Side-chain changes in a minibinder against Paenibacillus RNA polymerase subunit sigma-70

Target sequence: MTDKELFETFNQDVYSFCYYMMQRREDAEDLCQETFIRALLADRSSIQDVRRWLIQIAANLCKNSLRRSKAGVIKEKLFSYRQLAAPSHSVEETVEGRELALELSGLYGRLPANIRMVMILRYINGLTQQEIADMIRVPLGTVKSRINKGLSLMRKYIAKHSSPLMKGENDDESIQLGTGGTGHFTKA

Starting binder sequence: MREELEEAIDAVAADPNSENFIRGYRILRRFLPDAEENGGGELAEEDDKLANYALTVFFQAAHKYLQ

This is the structural model for those sequences.
């Protein structure tokens, strides 16, 4: 596999992993580039699963970066940049859909790093639980428990946190079908 | 409520357009117990599995929506 072919084939997979791990576009771009630099400098002749190998390099880089950046410094998020890219539409439904998608995508950033990694590998990169276990060298049961914990945390975040999109729904809450109310008192 | 969520999951999986995604999310939120009222989201086993499945579909749909 040539250097160009390697990048073109796997760039999107590696970038997506880095983006969801780091939650910042600049960090994801830097770590994705460093992943491929390390891959080009390595001996690839014995690598059987190149995709998993690249994501392994990216995982190590992301973990190291997260450890160093936990100084508690408040940083401006790239979310404002992404939001600016979205508002070209004039339809409110499109804005609502994108805002909801951004909210769900941001929830990965609230997960502990070990759980976040497994969740991203499973649902963003599309690896099976067994492939994840092999890649990060943990028992399959560990992968399963991390996924279950991640889903449990995500459900708590969704249930606990009022979505800004749901503020306007109180006006539509009156459309709740009171079928029980109409059905048992309008006379036989 | 289970059948309504199941239908919403299928709709999002088949076509993650804005209407399906928002409707599915609203249905999922109503399906989940309030975090503080029910000990932080305790569901019966079969409902727990369905909610997790909905989340997996919605996470993947959100990723596709943003590309």
């Amino acid at each position: 596999m040539t250097d160009k072919e390697l990048f073109e084939t796997f760039n999107q997979d590696v970038y997506s992993f880095c983006y969801y791990m780091m939650q910042r576009r600049e960090d994801a771009e830097d770590l994705c580039q460093e992943t491929f630099i390390r891959a080009l400098l390595a001996d690839r002749s014995s690598i059987q699963d190149v995709r998993r190998w690249l994501i392994q390099i990216a995982a190590n880089l992301c973990k190291n970066s997260l450890r160093r950046s936990k100084a508690g410094v408040i940083k401006e998020k790239l979310f404002s940049y992404r939001q600016l890219a979205a508002p070209s539409h004039s339809v409110e439904e499109t804005v609502e859909g994108r805002e909801l998608a951004l909210e769900l995508s941001g929830l990965y950033g609230r997960l502990p790093a070990n759980i976040r990694m497994v969740m991203i590998l499973r649902y963003i990169n599309g690896l099976t639980q067994q492939e994840i276990a092999d890649m990060i060298r943990v028992p399959l049961g560990t992968v399963k428990s991390r996924i279950n914990k991640g889903l449990s945390l995500m459900r708590k975040y969704i249930a606990k946190h009022s979505s800004p999109l749901m503020k306007g729904e109180n006006d539509d809450e009156s459309i709740q079908l009171g079928t029980g109310g109409t059905g048992h008192f309008t006379k036989a | 409520m289970r059948e309504e969520l199941e239908e919403a999951i299928d709709a999002v999986a088949a076509d993650p357009n804005s209407e399906n995604f928002i409707r599915g999310y609203r249905i999922l939120r109503r399906f989940l117990p309030d975090a503080e009222e029910n000990g932080g989201g305790e569901l019966a086993e079969e409902d727990d599995k369905l909610a997790n499945y909905a989340l997996t579909v919605f996470f993947q749909a959100a990723h596709k929506y943003l590309q």

The 67-residue binder laid its second and third helices against a largely helical site. Target L100, A101, L104, Y108, Y123, L151, M154 and I158 formed a mostly nonpolar surface, accompanied by Y20 and the charged E96 and R155. No binder was made or assayed; all structures and outcomes were computed. Each round changed the binder and was compared with the working design, the best up to that point.

(1) L66E replaced a helix 3 leucine that lay against target R98, A101 and L102. It was predicted to be harmful and was dropped. The glutamate kept target L102 and hydrogen-bonded to Y19, probably a poor exchange for the lost nonpolar packing.

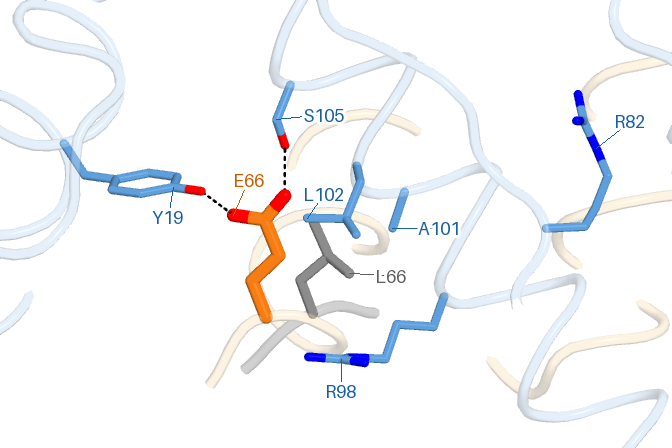
Binder L66E beside target Y19, R98, A101 and L102, with the old side chain gray, the new one orange and target residues blue. Here and below, any dashes link polar atoms that lie close in one sampled model; the text goes by what most predictions agree on, which may be fewer bonds.

(2) F59Q altered a helix 3 ring that touched target Y108 and M154. The variant ranked better and became the working design. Glutamine met target L104 and Y123 and hydrogen-bonded to Y108, while binder R26 gained a salt bridge to target E96. A flexible chain may fit here more easily than a ring.

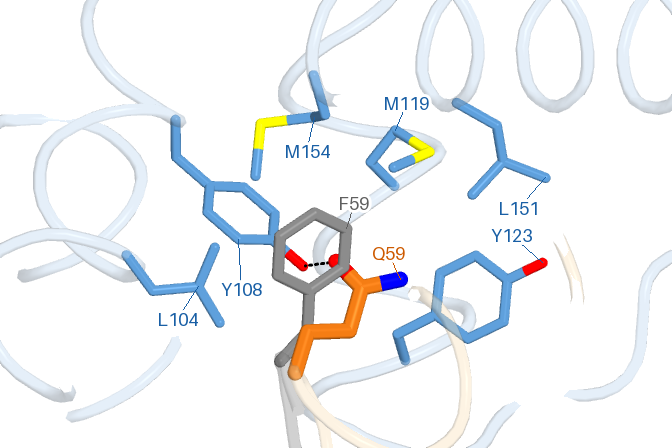
F59Q among target L104, Y108, Y123 and M154.

(3) I22Q, Q60L and H63L came together. I22, in helix 2, had touched target E96, G97 and L100; in helix 3, Q60 met target Y123, and H63 met target I124 and hydrogen-bonded to Y20. The set ranked far worse and was discarded. No reliable pose emerged, so contacts could not explain the result.

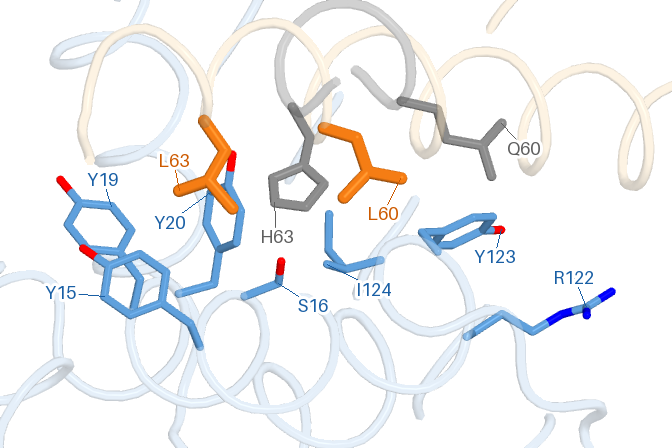
H63L and Q60L with target Y20, Y123 and I124.

(4) R26E reversed the helix 2 charge paired with target E96. Predicted to be neutral, it was not adopted. The glutamate found no lasting partner, suggesting that the salt bridge was dispensable.

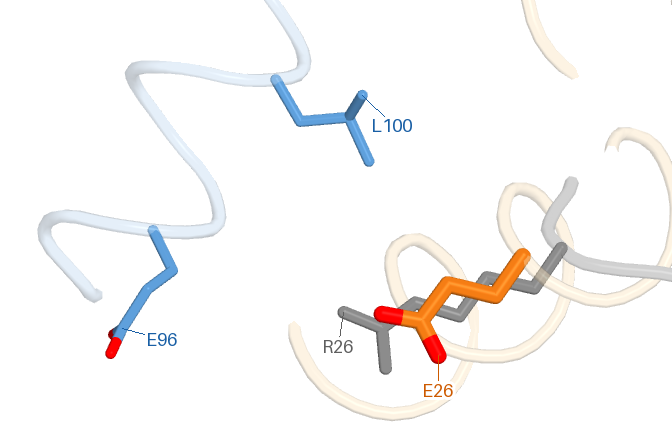
R26E near target E96 and L100.

(5) L66S shortened the leucine resting on target R98, A101 and L102. This was expected to hurt, and leucine stayed. Serine only grazed target Y20. As with glutamate, a polar group apparently could not replace the hydrophobic contact.

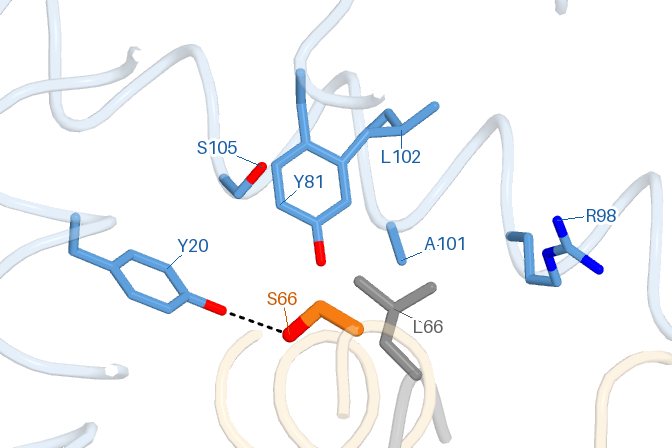
L66S with target Y20, R98, A101 and L102.

(6) R26G, Q59Y and H63F replaced the polar partners of target E96, Y108 and Y20, respectively. The combination was predicted to be strongly deleterious and was rejected. In a shifted pose, glycine scarcely reached target M166, tyrosine contacted target Y20, L104, Y108 and M154, and phenylalanine met target S16 and Y20. Aromatic crowding or a glycine-weakened helix could have been responsible.

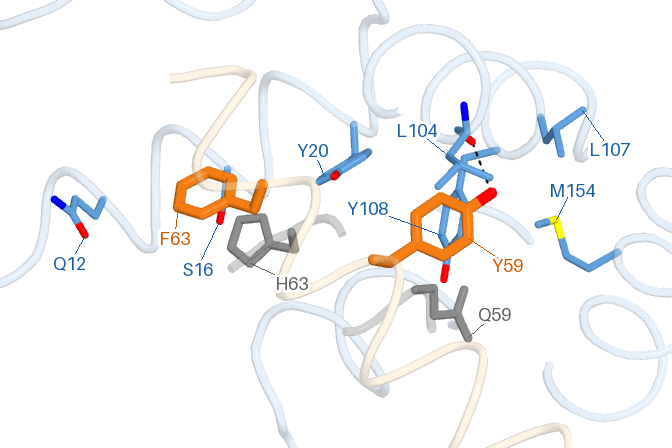
Q59Y and H63F among target S16, Y20, L104 and Y108.

(7) Q59M exchanged the glutamine that touched target L104 and Y123 and hydrogen-bonded to Y108. It was predicted to be beneficial and was carried forward. Methionine lay against target Y108 and M154, as phenylalanine had, and plausibly combined that residue's nonpolar character with glutamine's flexibility.

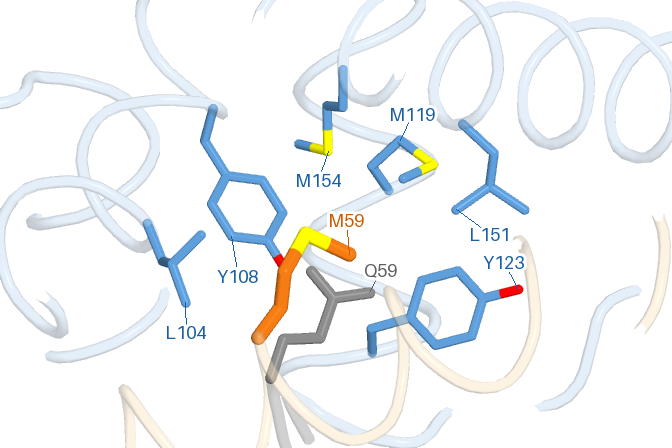
Q59M among target L104, Y108, Y123 and M154.

(8) S18T and E19W in helix 2 accompanied N52V in helix 3. S18 had bonded to the backbone of target E93, E19 had no regular partner, and N52 touched target L151 and hydrogen-bonded to R155. The variant ranked far worse and was dropped. Threonine and tryptophan made no persistent contact, and valine kept only target L151. Lost hydrogen bonds or the poor helix propensity of branched residues may have contributed.

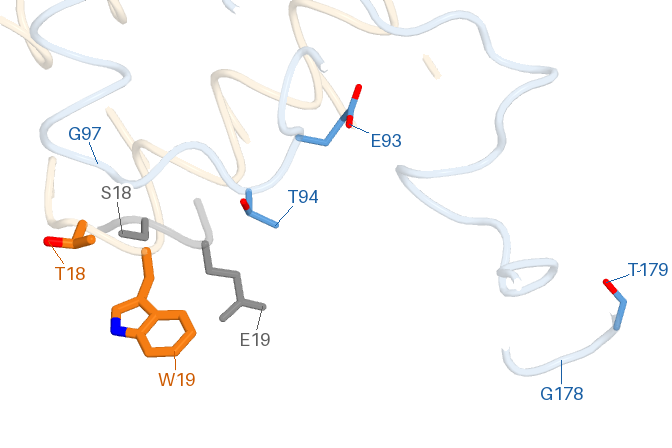
S18T and E19W near target E93, T94 and G97.

(9) R29Q removed the charge from a helix 2 residue lying on target I158. It was predicted to be harmless but was not retained. Glutamine kept that contact and added hydrogen bonds to the backbone of target I158 and H161, which perhaps only replaced bonds to water.

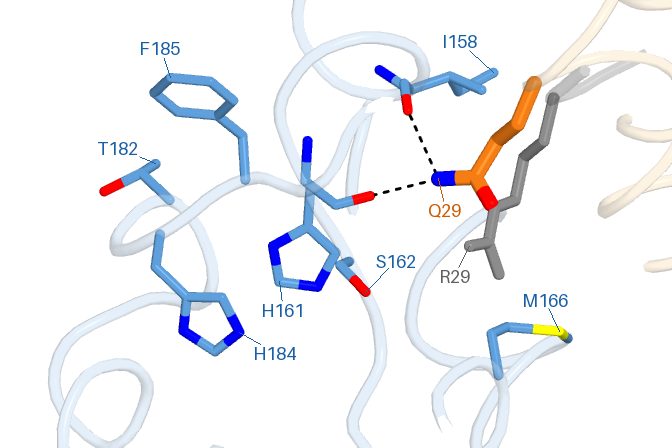
R29Q beside target I158 and H161.

(10) L43G, N52E and L55F altered a loop leucine brushing target R155, the asparagine bonded to that arginine, and a helix 3 leucine against target L151, M154 and R155. Expected to hurt considerably, they were discarded. The binder shifted, with glycine out of contact, glutamate bonded to target Y123, and phenylalanine against target Y123, L151 and I158. The ring may have been too bulky, although its effect was not isolated.

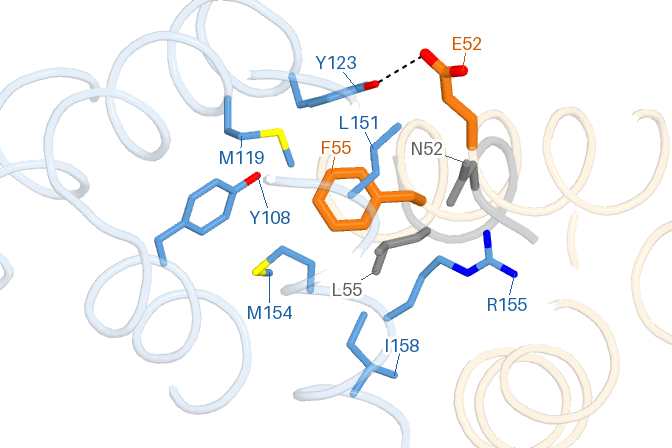
L55F and N52E with target Y123, L151, R155 and I158.

(11) F21G, Y25M and R30V all fell in helix 2. F21 had covered target L100, A101 and L104, Y25 had covered target L100, L104 and I158, and R30 lacked a stable contact. The set ranked worse and was not kept. The pose moved; methionine preserved tyrosine's partners, valine stayed clear of the target, and glycine barely reached target L100. Losing the F21 ring was a plausible cause.

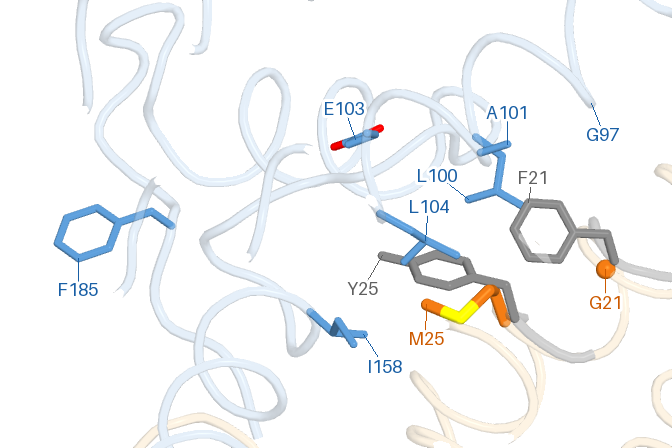
Y25M and F21G against target L100, A101, L104 and I158.

(12) R26L, T56F and H63Q were combined. R26 had skimmed target M166, T56 in helix 3 had touched target Y123 and L151, and H63 had engaged target Y20 and I124. The trio was predicted to be very harmful and was rejected. In the altered pose, leucine had no steady partner, phenylalanine kept only target Y123, and glutamine only target I124. Bulk at binder position 56 may have displaced the helix.

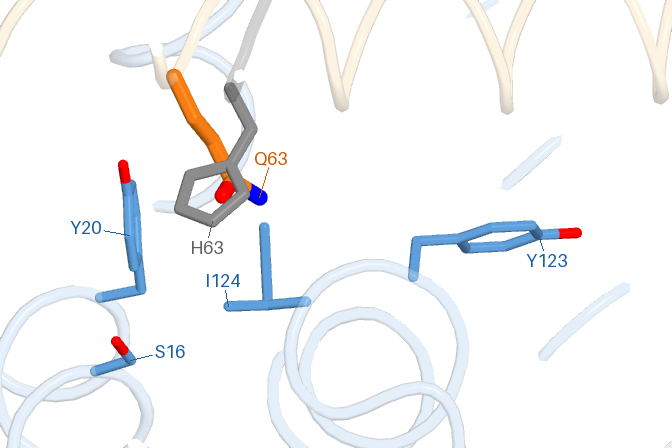
H63Q beside target Y20 and I124.

(13) I22F, R29Q and H63N replaced the isoleucine on target E96, G97 and L100, the arginine on target I158, and the histidine on target Y20 and I124. The variant ranked about the same, leaving the working design unchanged. The binder resettled with phenylalanine on target E99, L100 and E103, while glutamine and asparagine bonded to the target backbone at I158 and I124, respectively. These contacts may have offset the lost bond to target Y20.

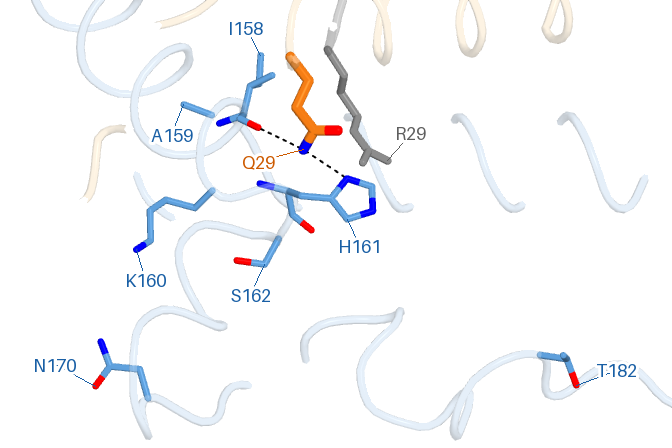
R29Q near target I158, A159 and H161.

(14) Q60E put a charge on the residue that touched target Y123 and bonded to its backbone. The predicted effect was neutral, and glutamine remained. Glutamate made no consistent contact, so the original interaction probably mattered little.

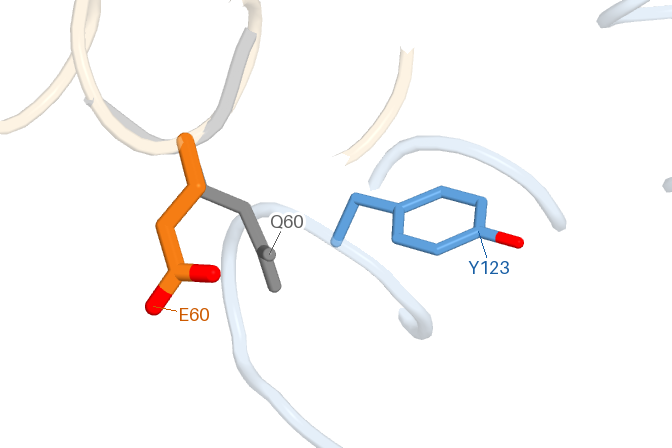
Q60E beside target Y123.

(15) Y25W and A62H enlarged the tyrosine on target L100, L104 and I158 and a helix 3 alanine on target A101 and L104. The pair ranked far worse and was dropped. Both kept their partners and tryptophan added target L107, but the pose shifted and binder H63 lost its bond to target Y20. Space around target L104 was probably insufficient for one or both.

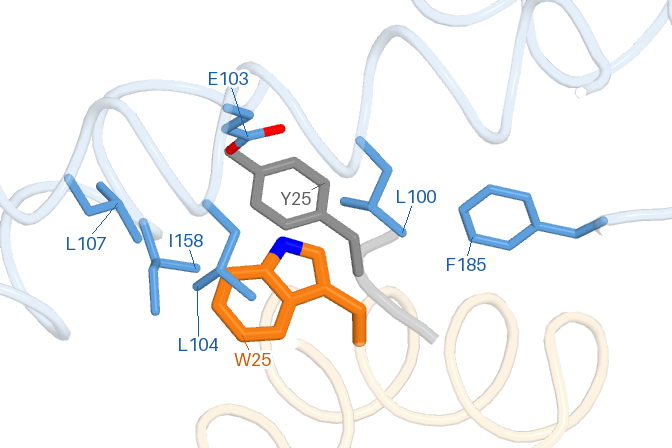
Y25W among target L100, L104, L107 and I158.

(16) N52K and Q67T changed the asparagine at target L151 and R155 and the terminal glutamine, which lightly touched target Q12 and S16. They were predicted to be neutral and were not adopted. Threonine only brushed target Q12. Lysine kept target L151 and hydrogen-bonded to N148 and S152, possibly compensating for the lost bond to R155.

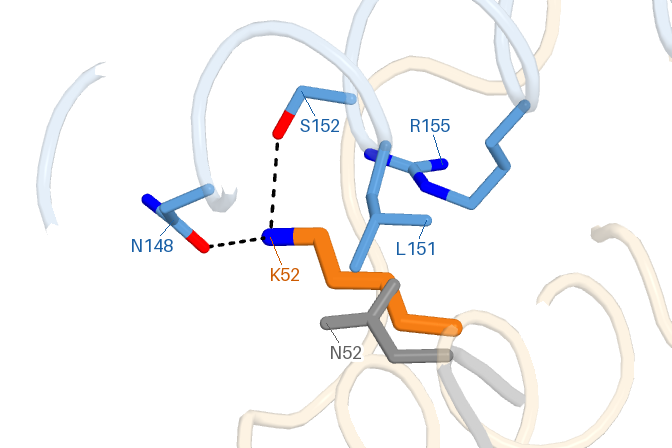
N52K with target N148, L151, S152 and R155.

(17) P33I and Y65I replaced a helix 2 proline just reaching target A159 and a helix 3 tyrosine that lay on target G97, R98 and A101 and bonded to the T94 backbone. The pair was expected to help and entered the working design. I33 settled against target A159, while I65 kept only target A101. Removing proline may have steadied the helix, but neither change was tried alone.

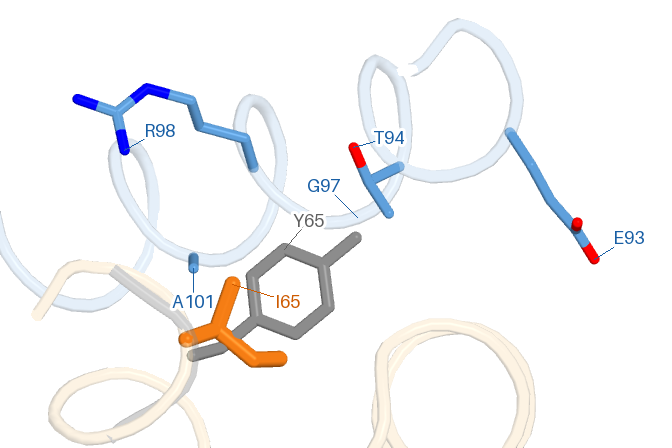
Y65I near target T94, G97, R98 and A101.

(18) R29T, D48E and T56I were made together. R29 had paired with target E103 and touched I158, D48 in helix 3 had paired with target R155, and T56 rested on target Y123. The set ranked better and was kept. With a shift in pose, threonine met target I158 and M166, glutamate packed against target R155 while preserving the salt bridge, and isoleucine spanned target Y123 and L151. Improved packing was a likely reason, though the credit could not be divided.

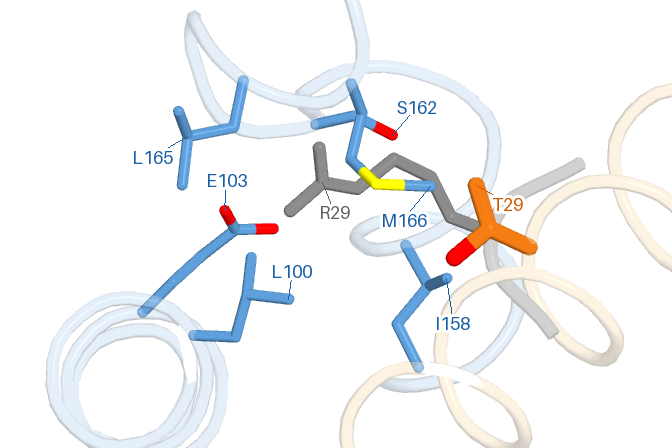
R29T with target E103, I158 and M166.

The best design overall carried R29T, P33I, D48E, T56I, F59M and Y65I. It ranked far better than the start, and its interface was predicted with confidence.

Final binder sequence: MREELEEAIDAVAADPNSENFIRGYRILTRFLIDAEENGGGELAEEDEKLANYALIVFMQAAHKILQ

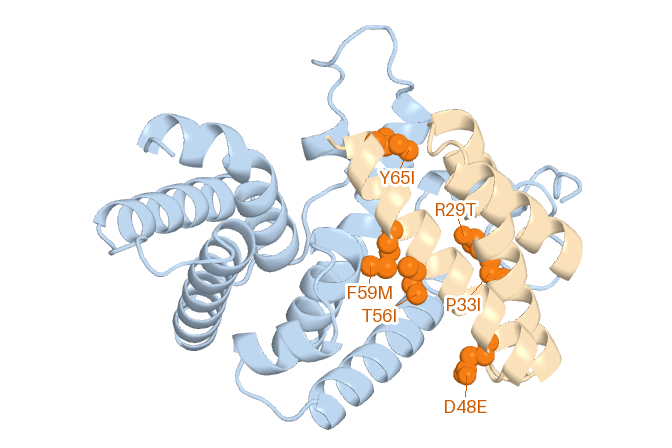
The final complex, with the target pale blue, the binder pale orange and side chains that differ from the start as orange spheres.

The predictions favored a closely fitted nonpolar face. Binder F21 and Y25 covered target L100 and L104, while L32, I33, L55 and I56 lined the target stretch from L151 to A159. Single changes gave the clearest preferences: flexible methionine at binder position 59, over glutamine and then phenylalanine, and leucine at 66, over glutamate or serine. Binder E48 and N52 supplied acidic and hydrogen-bonding partners for target R155, and binder H63 bonded to target Y20, although some combinations tolerated other polar residues at 52 and 63. Binder positions 26, 29 and 60 accepted changes of charge. On the less direct evidence of combined changes, the predictions favored keeping a ring at 21 and a small residue at 62, and avoiding extra aromatic bulk at 25, 55 and 56.